Substitutions in a nanobody directed against a Microcystis carrier domain-containing protein

Target, the carrier domain-containing protein: MTPQDPYRIKLNDLIREGISDPAIVLTADLHLEEDLGIDSLDKWELLARIEKEFNISLGWESLQKVDTVRSLYDIVSDALNNL

Starting nanobody (the binder), numbered sequentially along the chain: QVQLQESGGGLVQAGGSLRLSCAASGRGFRILTSGWFRQAPGKEREFVAAIRWSDGTTNYADSVKGRFTISRDNAKNTVYLQMNSLKPEDTAVYYCAAEARRYGEPPKLYWGQGTQVTVSS

Predicted complex (target, then binder):
Amino acid sequence: MTPQDPYRIKLNDLIREGISDPAIVLTADLHLEEDLGIDSLDKWELLARIEKEFNISLGWESLQKVDTVRSLYDIVSDALNNL
Amino acid sequence: QVQLQESGGGLVQAGGSLRLSCAASGRGFRILTSGWFRQAPGKEREFVAAIRWSDGTTNYADSVKGRFTISRDNAKNTVYLQMNSLKPEDTAVYYCAAEARRYGEPPKLYWGQGTQVTVSS
Repeated sequence: MTPQDPYRIKLNDLIREGISDPAIVLTADLHLEEDLGIDSLDKWELLARIEKEFNISLGWESLQKVDTVRSLYDIVSDALNNL
Repeated sequence: QVQLQESGGGLVQAGGSLRLSCAASGRGFRILTSGWFRQAPGKEREFVAAIRWSDGTTNYADSVKGRFTISRDNAKNTVYLQMNSLKPEDTAVYYCAAEARRYGEPPKLYWGQGTQVTVSS
């Protein structure tokens, strides 16, 4: 997983917009809620924004699976690969 | 163990209104977040609206802002979607979703079975 991937730069920017603590270093193993303070409402908004910004569909039936930064990277990568 | 049941769907003419309800039932749970999603024929399920149960904060998809209102009734464990100024483009199956915590368990996401909304021109 490389931070040089263009979609990951934009994705990290979107994630950072939802974080209340600007000092947190964003790493793939962080949990969206427990580590970043992104609760269910914030997560649903973030995913909807990601769908809009990337013009993709994320498959909302699998929302339970999105709990870490890595899982968010994976669901977005999967959706982009299916375009 | 937590079950969601939607109601209030039906056929309505463009410009009309409908109110959807989603009642949560079960033993020993708290709702954390509730929301509505919809799926039109041949399309992917899309986000419509959500509400944080603790403080009532809401979020809406751009396509429904100003027309739809999400609300909740804590005493009834029920979330509502008031849909005004309906358009044919709003035709879809509407699904209720909730993240809820049962005592002694981590939160889980629950889905209802859906209710059909059809908006005729």

All structures and binding effects described here are computed predictions, not measurements.

(1) L109->E alters a CDR3 leucine that packs against target W44, L63 and Q64 and hydrogen-bonds to Q64 through its backbone. The substitution lowers predicted affinity and is dropped. Glutamate retains L63 and hydrogen-bonds to the Q64 backbone, but loses the W44 and Q64 packing. A charge probably suits this largely nonpolar patch poorly.

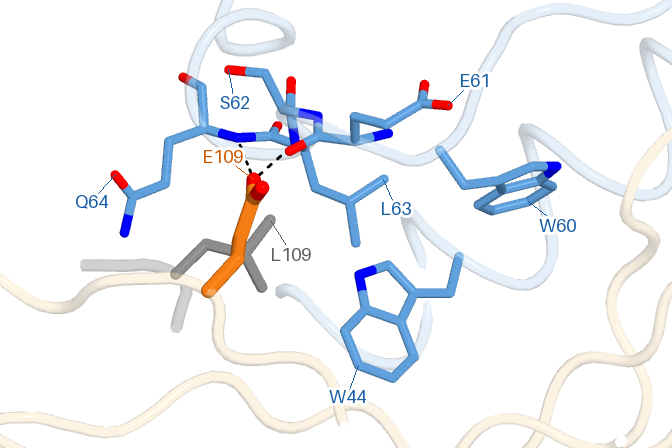
L109->E near target W44, L63 and Q64, with the old side chain gray, the new one orange and target residues blue. Here and below, any dashes link polar atoms that lie close in one sampled model; the text follows the consensus of the predictions, so the two can differ.

(2) L109->I replaces the same leucine with its isomer. This leaves a stronger predicted binder, which becomes the parent. Isoleucine keeps the L63 and Q64 contacts but not W44, while binder E44 comes near the like-charged target E61. These contacts do not explain the gain.

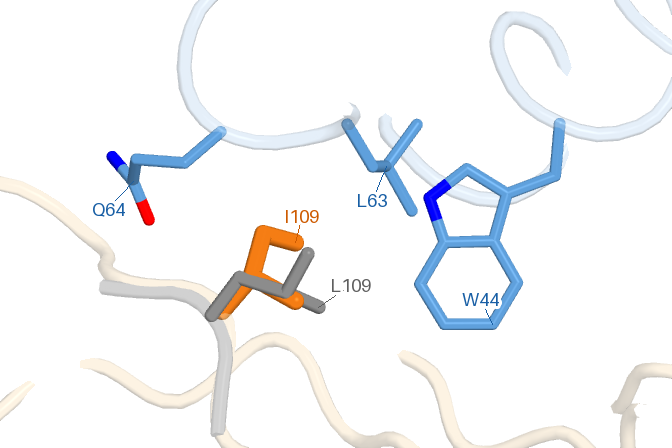
L109->I with target W44, L63 and Q64.

(3) L32->V and S34->L alter CDR1, where L32 has no stable target contact and S34 grazes target W44. The pair is a predicted downgrade and is discarded. V32 and L34 only brush target S40 and W44, respectively. Binder F47 gains packing on W44 and N59 on L41, but T33 loses S40. Disturbance of T33 may be responsible, through either substitution.

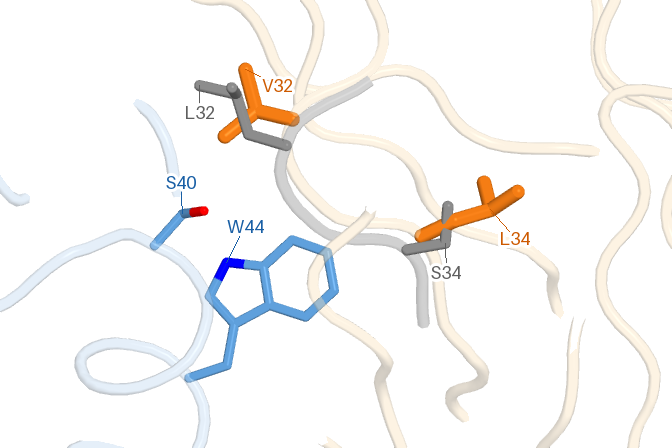
L32->V and S34->L with target S40 and W44.

(4) N59->D changes a CDR2 residue resting on target E45, and I109->G removes the side chain against L63 and Q64. Relative to the parent, predicted binding deteriorates sharply, and no reliable complex is modelled. Repulsion from E45 and lost nonpolar packing are both plausible causes.

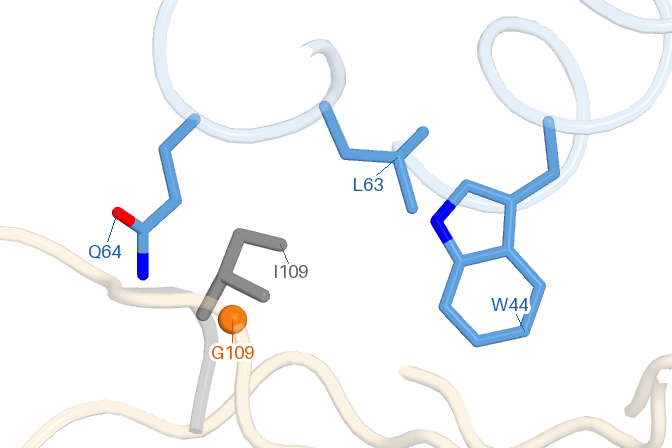
I109->G with target W44, L63 and Q64.

(5) E99->K reverses a CDR3 charge that lies near target E33 and packs on S40. It greatly lowers predicted affinity, leaving the binder's placement uncertain. Although lysine might seem to complement E33, it may fit poorly beside S40 or be repelled by nearby target K43.

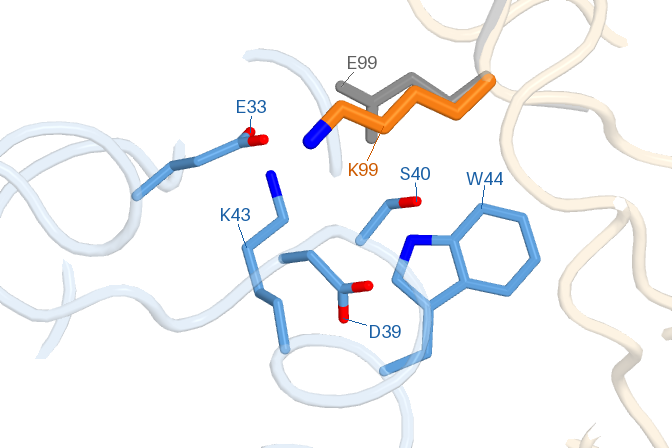
E99->K laid onto the parent's pose, with target E33, S40 and K43.

(6) K108->L replaces a CDR3 lysine that brushes target Q64. The variant is predicted to bind about as well as the parent, which is retained. Leucine makes the same marginal contact, suggesting that this side chain contributes little.

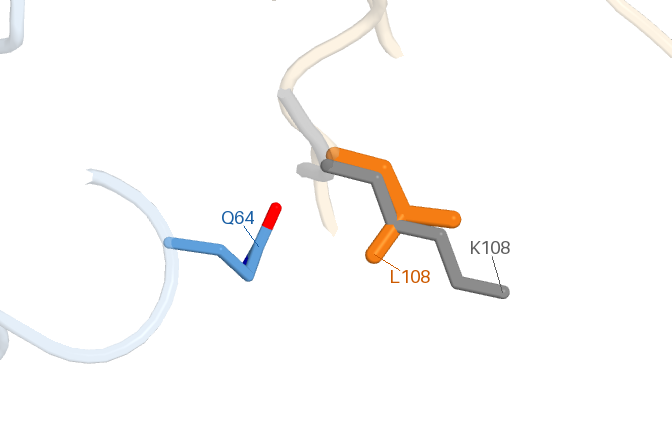
K108->L with target Q64.

(7) S34->N changes the serine at the edge of target W44, and R52->Y replaces a CDR2 arginine that forms salt bridges with target D39 and D42 and packs on L41. Together they are a large predicted downgrade, with no dependable binding geometry. Tyrosine cannot supply the positive charge, a likely cause, although N34 may contribute.

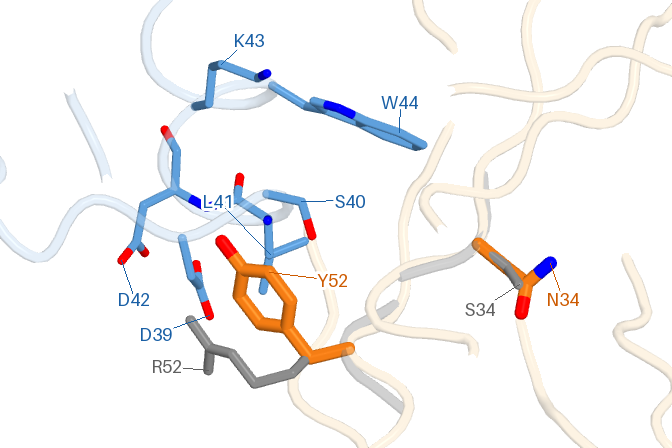
R52->Y and S34->N laid onto the parent's pose, with target D39, D42 and W44.

(8) R52->I again replaces the arginine at target D39 and D42, while A97->Y enlarges a CDR3 residue that grazes W44. Predicted binding falls steeply, and the model settles on no clear arrangement. Isoleucine would leave the aspartates unpaired, and tyrosine may crowd W44; the effects are not separated.

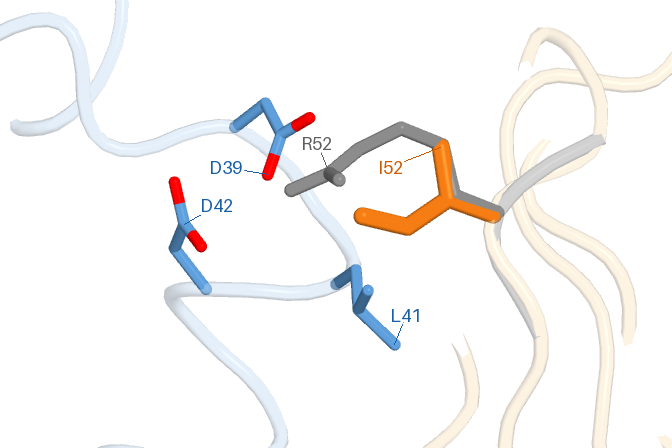
R52->I laid onto the parent's pose, with target D39, L41 and D42.

(9) R52->K, made alone, preserves the charge facing target D39 and D42. It greatly reduces predicted affinity. Lysine pairs with D39 but loses D42 and L41, and binder T33 loses a hydrogen bond to S40. Charge alone appears insufficient: arginine's broad guanidinium group can span the aspartates, whereas lysine's compact amine does not.

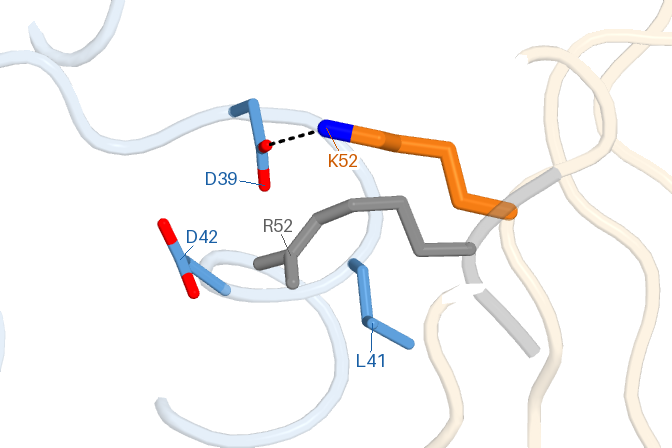
R52->K with target D39, L41 and D42.

(10) G35->L adds bulk to a CDR1 position just touching target W44, and R52->K again alters the partner of D39 and D42. The result is a much weaker predicted binder with no trustworthy pose. K52 is already costly alone, so the effect of L35 is unknown.

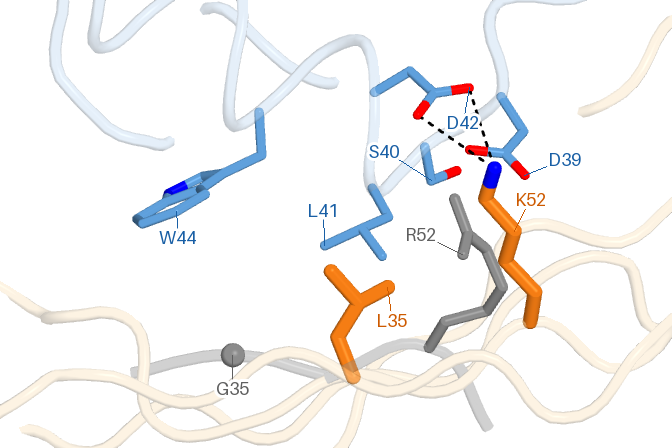
R52->K and G35->L with target D39, D42 and W44.

(11) L32->G removes a CDR1 side chain that makes no lasting target contact. The substitution is roughly neutral for predicted binding, and the parent stands. Glycine likewise stays clear of the target, so the leucine seems dispensable.

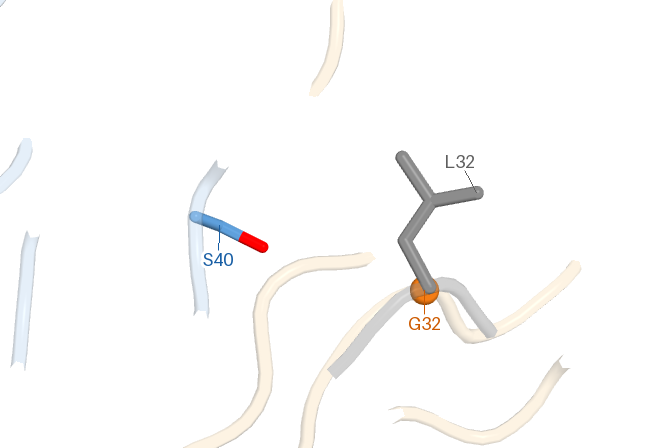
L32->G with target S40.

(12) N59->T changes the residue against target E45, and K108->L the one brushing Q64. Predicted binding improves, and both are carried forward. T59 packs on L41 as well as E45 and hydrogen-bonds to E45, while L108 remains peripheral. Since K108->L alone is neutral, threonine probably supplies the gain, its methyl suiting the leucine and its hydroxyl the glutamate.

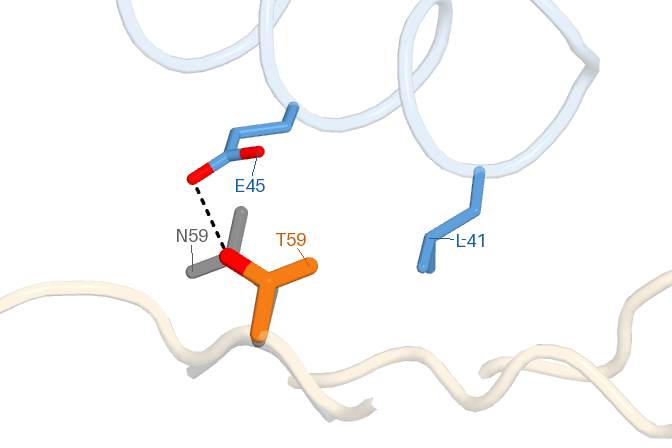
N59->T with target L41 and E45.

(13) L32->G removes a side chain that now grazes target S40, and E105->R reverses a CDR3 charge with no persistent target contact. The pair raises predicted affinity and gives the new parent. Neither residue gains a contact, but binder R101 forms a salt bridge with target E33, and the P107 backbone hydrogen-bonds to Q64. R105 may reposition CDR3 or complement the acidic target. It is the likelier contributor given variant 11, but is not tested alone.

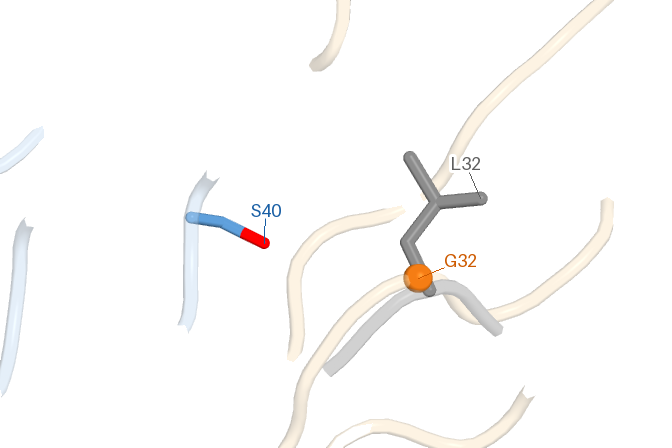
L32->G with target S40.

(14) R52->K replaces the arginine spanning target D39 and D42, and L108->N the leucine bordering Q64. These leave a far weaker predicted binder. N108 hydrogen-bonds to Q64 and binder F47 packs on W44, but K52 keeps only D39 and L41. Hydrogen bonds from binder T33 to the L41 backbone and from P107 to Q64 also disappear. Losing D42 probably matters, as in variant 9.

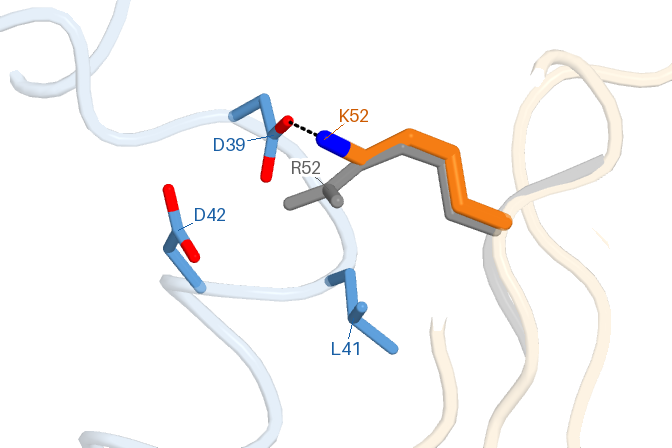
R52->K with target D39, L41 and D42.

(15) G32->E in CDR1 and A98->P in CDR3 alter residues that lightly touch target S40 and W44, respectively. They amount to a predicted downgrade and are not kept. Neither new residue holds a target contact. Binder F47 and I109 gain W44 packing, and E99 leaves the like-charged E33, but binder E44 approaches target E61 and T33 loses its hydrogen bonds to S40 and L41. Either substitution could be shifting the loops.

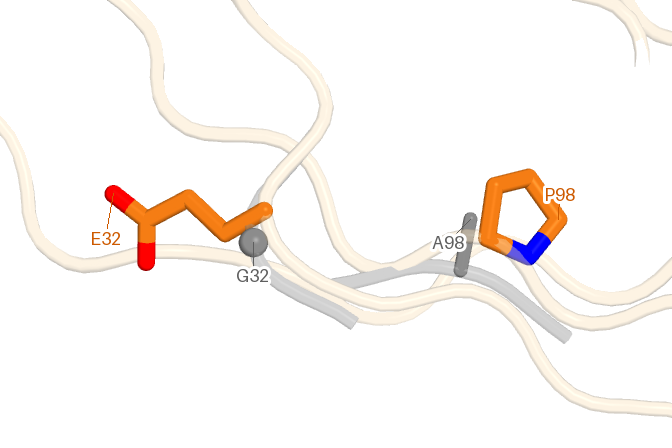
G32->E and A98->P, with no target residue close enough to be drawn.

(16) T33->F replaces a CDR1 threonine that packs among target S40, L41 and W44 and hydrogen-bonds to S40 and the L41 backbone; T57->W enlarges a CDR2 residue against L41. Predicted binding deteriorates severely, without a credible docked structure. Phenylalanine lacks the hydroxyl, and either ring may be too large for its site.

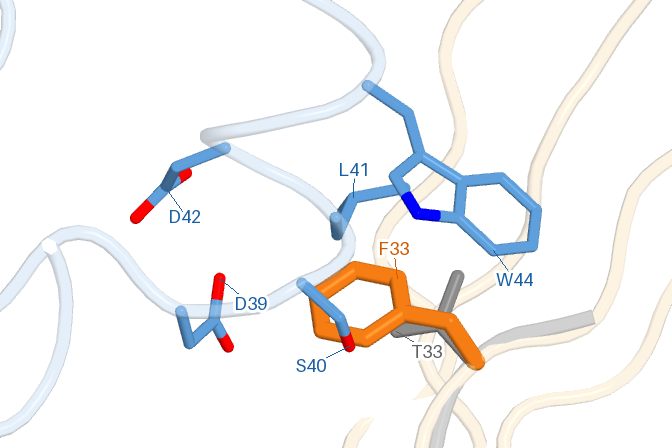
T33->F laid onto the parent's pose, with target S40, L41 and W44.

The best design is variant 13, carrying L32->G, N59->T, E105->R, K108->L and L109->I. It has a confidently modelled interface and is predicted to bind far better than the starting nanobody.

Final sequence: QVQLQESGGGLVQAGGSLRLSCAASGRGFRIGTSGWFRQAPGKEREFVAAIRWSDGTTTYADSVKGRFTISRDNAKNTVYLQMNSLKPEDTAVYYCAAEARRYGRPPLIYWGQGTQVTVSS

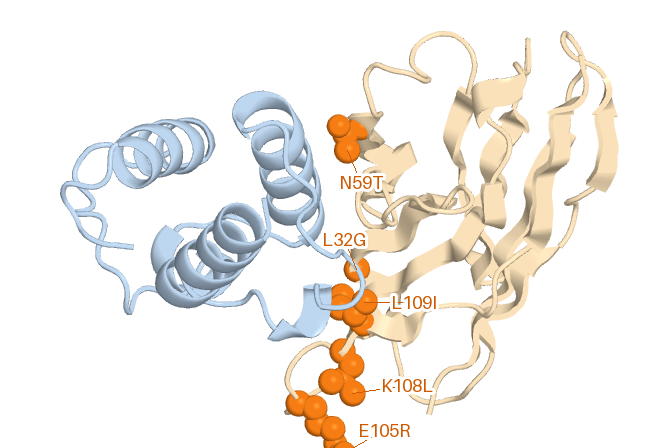
The final complex, with the target pale blue, the binder pale orange and side chains that differ from the start as orange spheres.

Against this target, the predictions favor arginine at binder position 52 to span D39 and D42, a small hydroxyl-bearing residue at 33 beside S40 and L41, threonine at 59 against L41 and E45, and isoleucine at 109 against L63 and Q64. Glutamate is preferred to lysine at 99, beside S40. Binder F37, F47, A50 and W111, never varied here, cover the nonpolar surface formed by target W44, A48 and W60. Further salt bridges join binder R45, D62 and R101 to target E61, K52 and E33, respectively. Positions 32 and 108 tolerate some change, and arginine at 105 may help indirectly. The predictions argue against replacing R52, even with lysine, and against an acidic residue at 109. Less certainly, because the evidence comes from paired substitutions, they disfavor aspartate at 59, glycine at 109 and added bulk near target L41 and W44.